Scientist: The target is the polyhydroxyalkanoic acid system protein from Novosphingobium.

Target sequence: MDIAIPHSLGRVEAKRRIEVGLPKLAAHIPGGGSLASEWAGDYVLNMTITALGSRIPVSLTIEEDRLSGSLEVPALMRMMQGQVAEFVKLSAGKMLDKP

Starting minibinder: NNLPRRTKRAIRRLRSDLRKLLRFFTRSLAVFQRRLRELRARVAASGEPASPDEQDSDDEEVELIKFFRGLTQFASDEINRLTAILAAN

Computed backbone of the complex, before any changes:
């Protein structure tokens, strides 16, 4: 599943806001879940969300005028893909809007 | 219409997996609702309006609650739909 969230911050400021938001995201994962992340380059963030015994790989690329990404949604969760996409867009948009 | 036996077995498996997800969504929702209540109680006890950080946390919990209510509703509706298919076949 692919997403894109426009922004006007430039990639340096967008990266800073995402770095501030990552610990908050990790804290919101319900018990039994986890978040692991690593930078694969200065502006590519690879994450793995683990929940319900499933791994959800997430790749985010921070661009000058947008945040783009892909999620590998488990087959069972694909029935809810519209809801997942909407939530991700709203959550990422709020993260980028916080100075 | 009668469905093949292997199709009924697959539908029952999907329904079982959806019930597991529904339990997880329900437990998660309870956690988020408790966190929101606790935050609001702390703000009320302080006697001051919520700070920007507290308002942000409140907004985040509200969005999580809305999202998980949506997931709960979808899983429940799908379980009911699959149950009706099995009952008709």
């Amino acid at each position: 599943m692919d997403i894109a969230i426009p922004h006007s911050l430039g990639r340096v400021e967008a990266k800073r806001r995402i770095e501030v938001g990552l610990p908050k995201l990790a804290a919101h994962i319900p018990g039994g879940g986890s978040l692991a992340s690593e930078w694969a380059g200065d502006y590519v963030l690879n994450m793995t969300i683990t929940a319900l015994g499933s791994r959800i790989p997430v790749s985010l690329t921070i661009e000058e005028d947008r945040l783009s990404g892909s999620l590998e949604v488990p087959a069972l969760m694909r029935m809810m893909q519209g809801q997942v996409a909407e939530f991700v867009k709203l959550s990422a948009g709020k993260m980028l809007d916080k100075p | 219409n009668n469905l093949p036996r292997r199709t009924k077995r697959a539908i029952r498996r999907l329904r079982s997996d959806l019930r597991k997800l529904l339990r997880f969504f329900t437990r998660s929702l309870a956690v988020f609702q408790r966190r929101l209540r606790e935050l609001r109680a702390r703000v009320a006890a302080s006697g001051e309006p919520a700070s920007p950080d507290e308002q942000d946390s409140d907004d985040e919990e509200v969005e999580l609650i809305k999202f998980f209510r949506g997931l709960t509703q979808f899983a429940s509706d799908e379980i009911n739909r699959l149950t009706a298919i099995l009952a008709a076949n």

All structures and binding effects here are inferred by computation rather than measured.

Would F67L hurt the binder's predicted grip on the target?

Colleague: Yes, it is predicted to weaken binding, so the starting design stays. Phe67, on the binder's second helix, rests against the target's Gln83, Val84 and Phe87. The leucine variant can't be placed reliably, so its contacts are unknown.

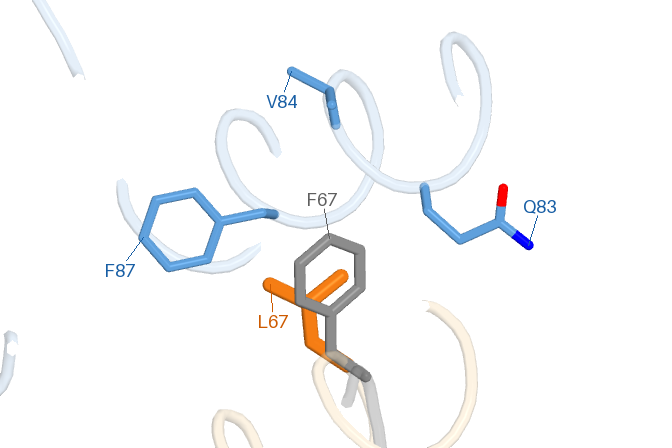
F67L beside target Gln83, Val84 and Phe87, with the old side chain gray, the new one orange and target residues blue. These views use one predicted model apiece and draw its polar contacts as dashes; some don't hold up in repeat predictions, and the text doesn't count them.

Scientist: What's your verdict on E60W: a help, a hindrance or neither?

Colleague: A large help to predicted binding, and it carries forward. Glu60, on the second helix, touches target His28 and forms a salt bridge with Lys98. Tryptophan gives up that bridge but reaches the target's Leu25, His28, Ser91, Lys94 and Met95. Its broad ring probably fills a partly hydrophobic space between target helices. Binder Arg35 also gains a hydrogen bond to the backbone of target His28.

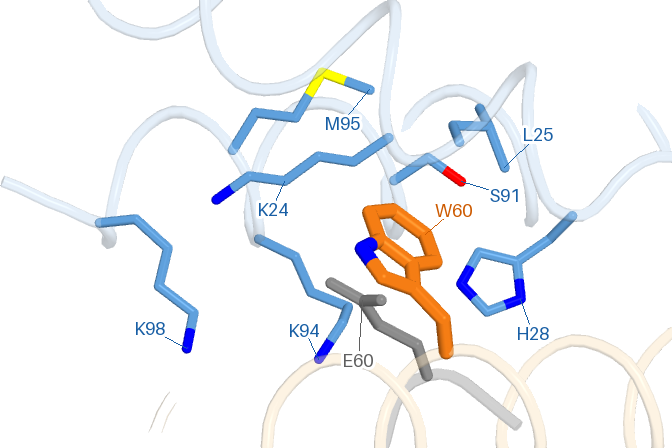
E60W among target Leu25, His28, Ser91, Lys94, Met95 and Lys98.

Scientist: If F67N were the only difference from the best design so far, would predicted binding remain the same?

Colleague: No, it is expected to decrease. Asparagine keeps target Phe87 and adds Leu90, but loses Gln83 and Val84. A small polar amide seems a poor substitute for a ring on this largely nonpolar patch.

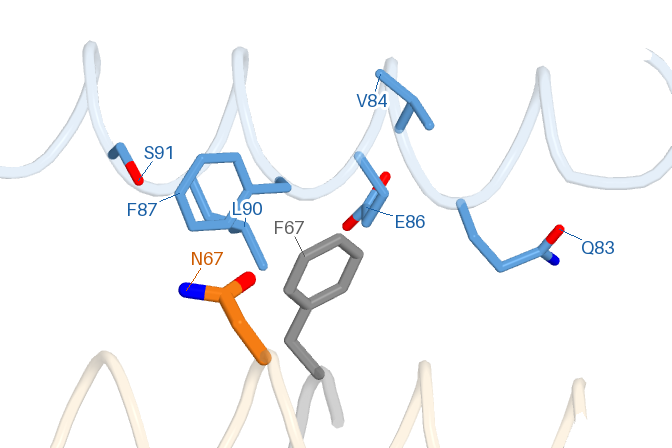
F67N with target Gln83, Val84, Phe87 and Leu90.

Scientist: Does the F25V variant retain less predicted affinity?

Colleague: Yes, it is computed to retain less. Phe25, on the binder's first helix, leans on target Met80, while valine finds no lasting contact. It is probably too short to reach the methionine.

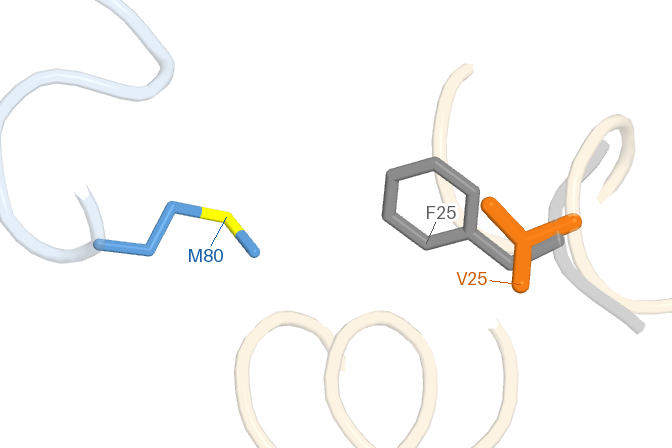
F25V with target Met80.

Scientist: Would E63I hurt the modelled grip?

Colleague: No, it improves in the prediction, so this swap is kept too. Glu63, on the second helix, touches target Leu90, whereas isoleucine meets Phe87, Leu90 and Lys94. A hydrocarbon side chain likely suits that surface, including the lysine's nonpolar stem. Binder Asp56 also gains a salt bridge to target Lys94.

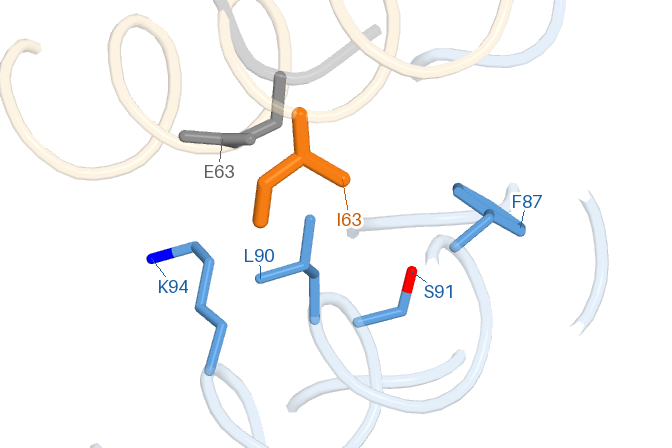
E63I beside target Phe87, Leu90 and Lys94.

Scientist: Is F67I a help, a hindrance or neither?

Colleague: A major hindrance to predicted binding. It removes the ring that lies against target Gln83, Val84 and Phe87. With no trustworthy placement for the variant, I can only infer that being hydrophobic isn't enough here.

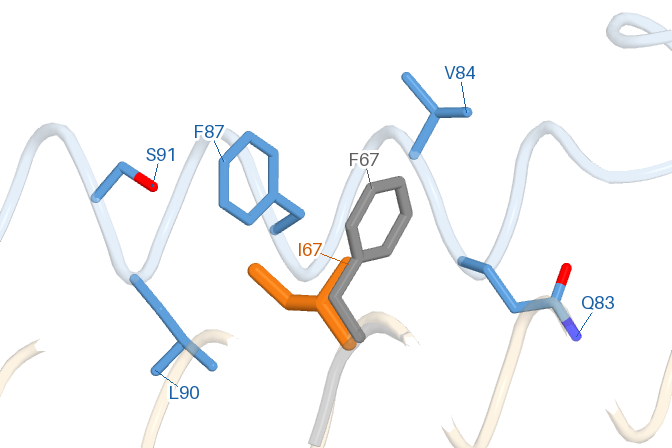
F67I laid onto the earlier design's pose, near target Gln83, Val84 and Phe87.

Scientist: If F67L were added now, on top of E60W/E63I, would predicted binding remain the same?

Colleague: No, it is expected to fall sharply. Leucine still touches target Gln83 and Phe87 but misses Val84. The binder shifts, and its Asp56 loses a salt bridge to target Lys98. Phenylalanine may help seat the whole helix.

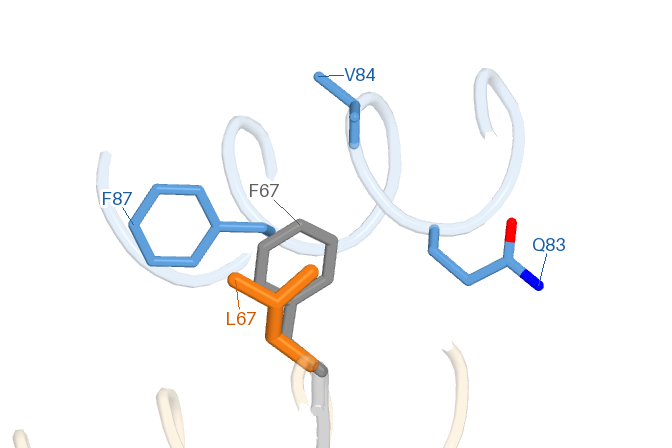
F67L with target Gln83, Val84 and Phe87.

Scientist: Does F24Y retain less computed affinity than the best design so far?

Colleague: No, it is predicted to retain about the same, and it isn't adopted. Phe24, on the first helix, contacts target Leu52, while tyrosine meets Leu76 and Met80. Neighboring binder residues trade partners too, so gains and losses may cancel.

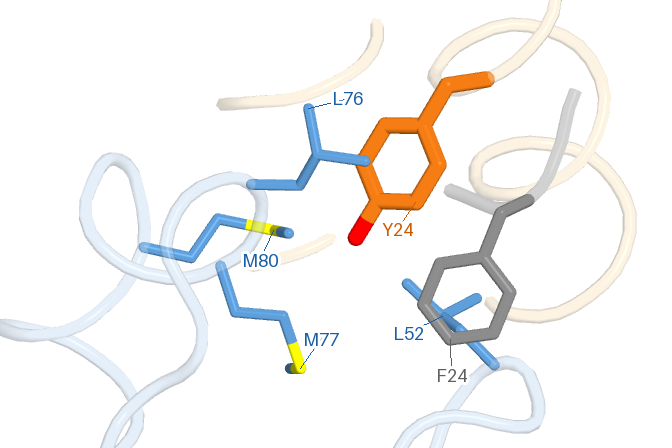
F24Y, with the old binder laid onto the new pose, near target Leu52, Leu76 and Met80.

Scientist: Would F32D loosen the predicted hold?

Colleague: No, modelled binding stays roughly steady, and Phe32 remains. This first-helix ring touches target Pro30, while aspartate has no consistent partner. Binder Ser28 and Phe68 pick up the proline, which may compensate.

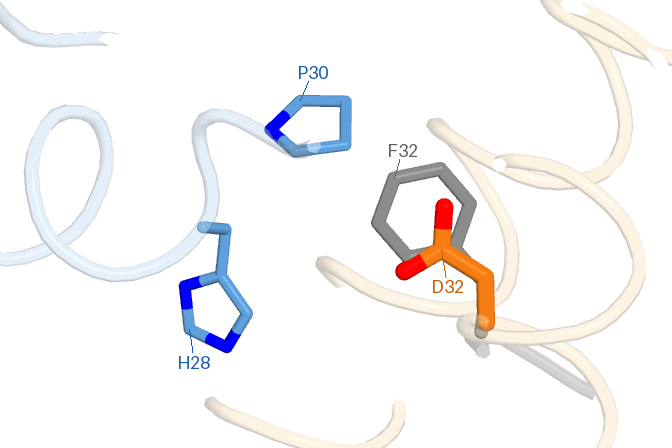
F32D near target His28 and Pro30.

Scientist: Could you give me your verdict on E61L?

Colleague: Neither help nor hindrance to predicted binding, so it is left out. Both side chains touch target His28 from the second helix. Binder Leu64 gains contact with target Leu25, without evident benefit.

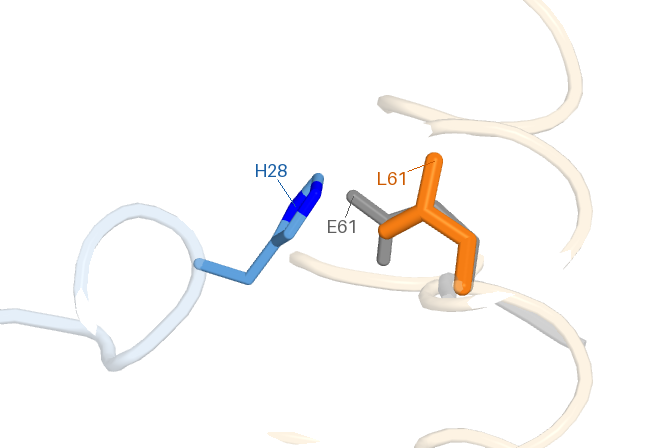
E61L beside target His28.

Scientist: With L18I as the only difference, would computed binding stay the same?

Colleague: Yes, it is expected to stay about level, so Leu18 remains. This first-helix position switches from target Leu76 to Met79, apparently an even exchange of hydrophobic partners.

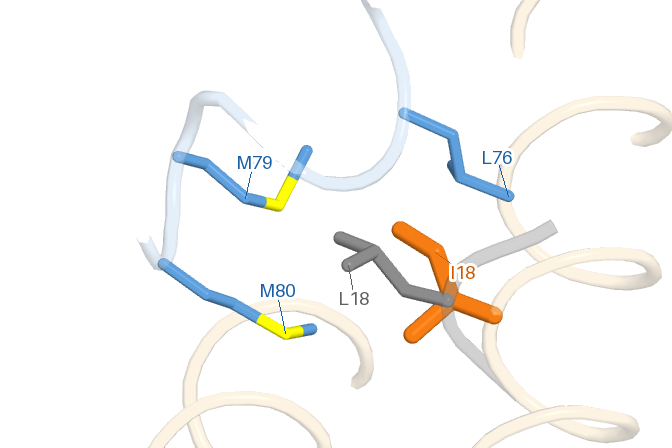
L18I with target Leu76, Met79 and Met80.

Scientist: Does the F24A variant retain less modelled affinity?

Colleague: No, the prediction is much the same, and the swap isn't kept. Alanine only grazes target Leu52, where phenylalanine rests against it. Together with the tyrosine result, that suggests this contact contributes little.

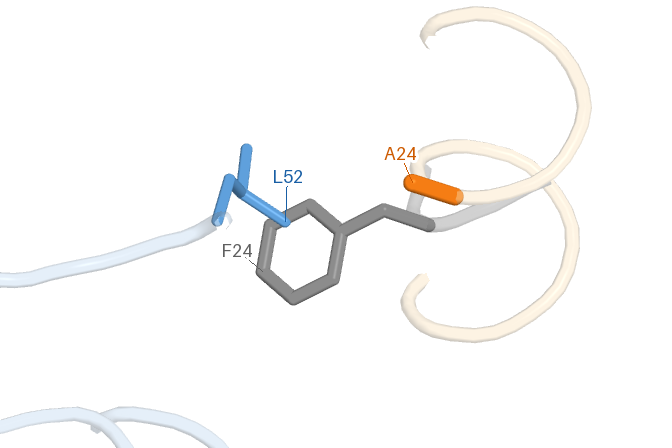
F24A beside target Leu52.

Scientist: Would D59F hurt the predicted grip?

Colleague: Yes, computed binding weakens. Asp59, on the second helix, lies against target Lys94 and pairs with its charge. Phenylalanine keeps the contact without the salt bridge. Binder Ile63 also loses that lysine, and binder Leu21 loses target Leu52, so the bulky ring may disturb packing elsewhere.

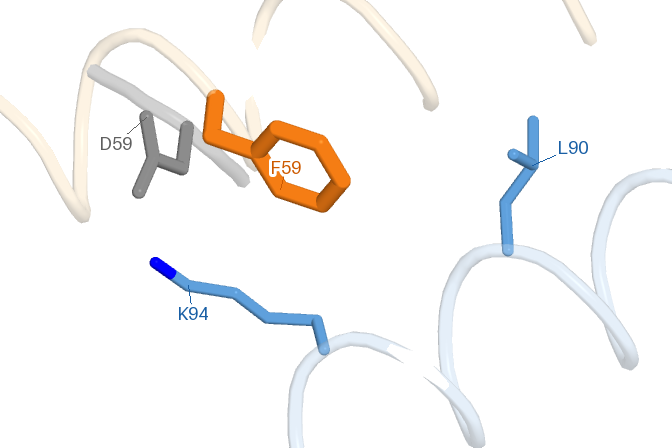
D59F near target Leu90 and Lys94.

Scientist: How would you judge F32T: help, hindrance or neither?

Colleague: A help to predicted binding, and it joins E60W/E63I. Threonine only brushes target Pro30, the old ring's partner. Binder Phe68 takes up the proline, and binder Ser57 gains a hydrogen bond to target His28. That bond may matter, since aspartate also removes the ring and brings in Phe68, yet gives no gain.

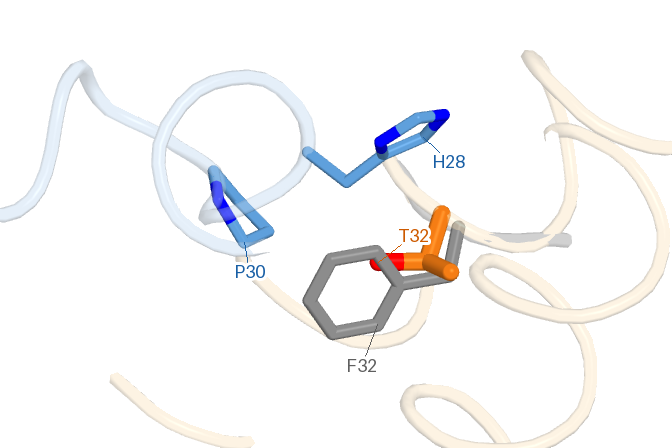
F32T near target His28 and Pro30.

Scientist: If W60V were the only change, would modelled binding remain the same?

Colleague: No, it is predicted to decrease. Valine keeps the target's Leu25 and His28 but loses Lys24, Ser91, Lys94 and Met95. It seems too small to span both helices as tryptophan does. The binder's salt bridges to target Lys94 also disappear, though a new one forms to Lys98.

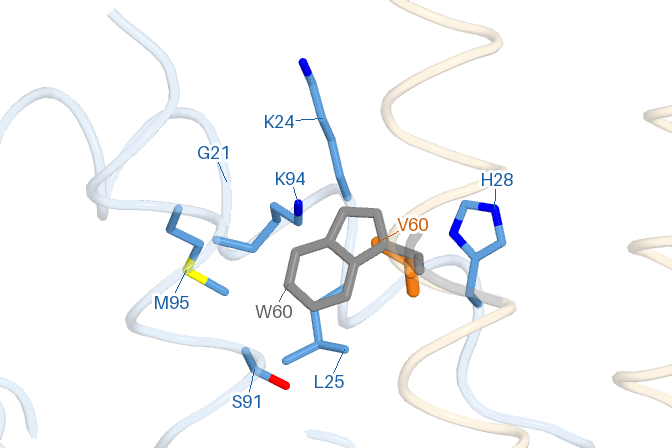
W60V among target Lys24, Leu25, His28, Ser91, Lys94 and Met95.

Scientist: Does D59A retain less predicted affinity than the best design so far?

Colleague: No, computed affinity is about equal, and Asp59 stays. Alanine still touches target Lys94 without the salt bridge. That bridge therefore looks dispensable, which points to bulk as phenylalanine's problem here.

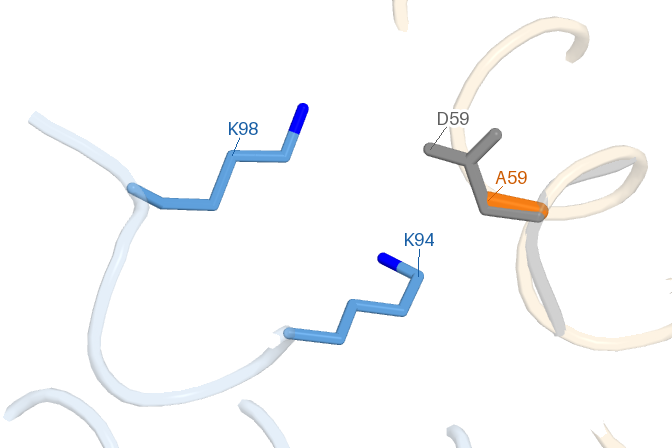
D59A with target Lys94 and Lys98.

Scientist: Would L71W hurt the modelled hold?

Colleague: Yes, binding is expected to weaken. Leu71, on the second helix, sits against target Met80 and Gln83. Tryptophan meets Met77 and Met80 instead, while binder Phe25 loses target Met80. The larger ring may crowd out a useful neighbor.

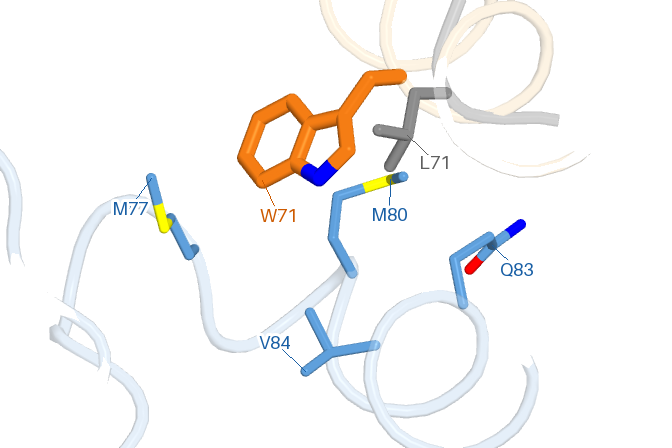
L71W beside target Met77, Met80 and Gln83.

Scientist: And your verdict on F74A?

Colleague: A help to predicted binding, so it carries forward. Phe74, on the second helix, presses on target Met79 and Met80, which alanine scarcely reaches. Binder Leu18 gains target Met79, while binder Leu71 loses target Gln83. Relief of crowding is possible, but the contacts don't clearly explain the gain.

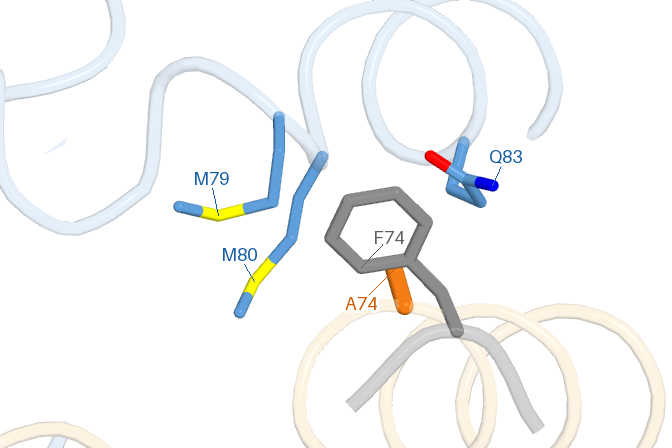
F74A near target Met79, Met80 and Gln83.

Scientist: If D56N were the only difference, would predicted binding remain the same?

Colleague: Yes, it is modelled as about the same, so Asp56 stays. From the second helix, aspartate forms salt bridges with target Lys24, Lys94 and Lys98, whereas neutral asparagine just skims the first two. Such charge pairs may add little because water competes for them.

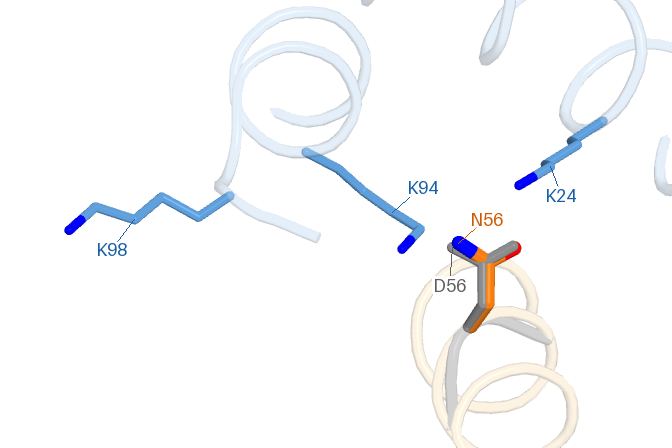
D56N with target Lys24, Lys94 and Lys98.

Scientist: Which design is best overall?

Colleague: The F32T/E60W/E63I/F74A variant, which is predicted to bind far better than the start and has a confidently modelled interface.

Its sequence: NNLPRRTKRAIRRLRSDLRKLLRFFTRSLAVTQRRLRELRARVAASGEPASPDEQDSDDWEVILIKFFRGLTQAASDEINRLTAILAAN

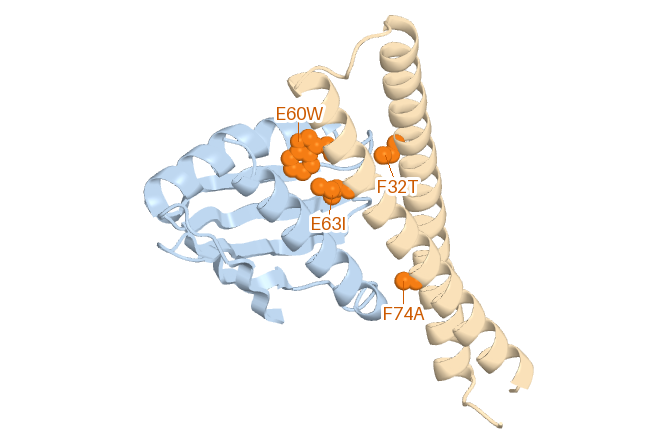
The final complex, with the target pale blue, the binder pale orange and side chains that differ from the start as orange spheres.

Scientist: What does this target want from a binder?

Colleague: The predictions favor well-fitted hydrophobic side chains along the binder's second helix. They want a broad tryptophan at 60, spanning target Leu25 and His28 across to Met95, and a nonpolar isoleucine at 63, against target Phe87, Leu90 and Lys94. At 67 they prefer phenylalanine, on target Gln83, Val84 and Phe87, to leucine, isoleucine or asparagine.

Around target Met80, they favor binder Phe25 and a medium-sized Leu71, with a small alanine at 74. Near target Pro30, threonine at binder position 32 does better than phenylalanine or aspartate.

They argue against shrinking binder positions 25 or 60 to valine, or putting bulky rings at 59 or 71. Positions 18, 24 and 61 tolerate the swaps tried, and the salt bridges from 56 or 59 appear expendable when each position is changed alone.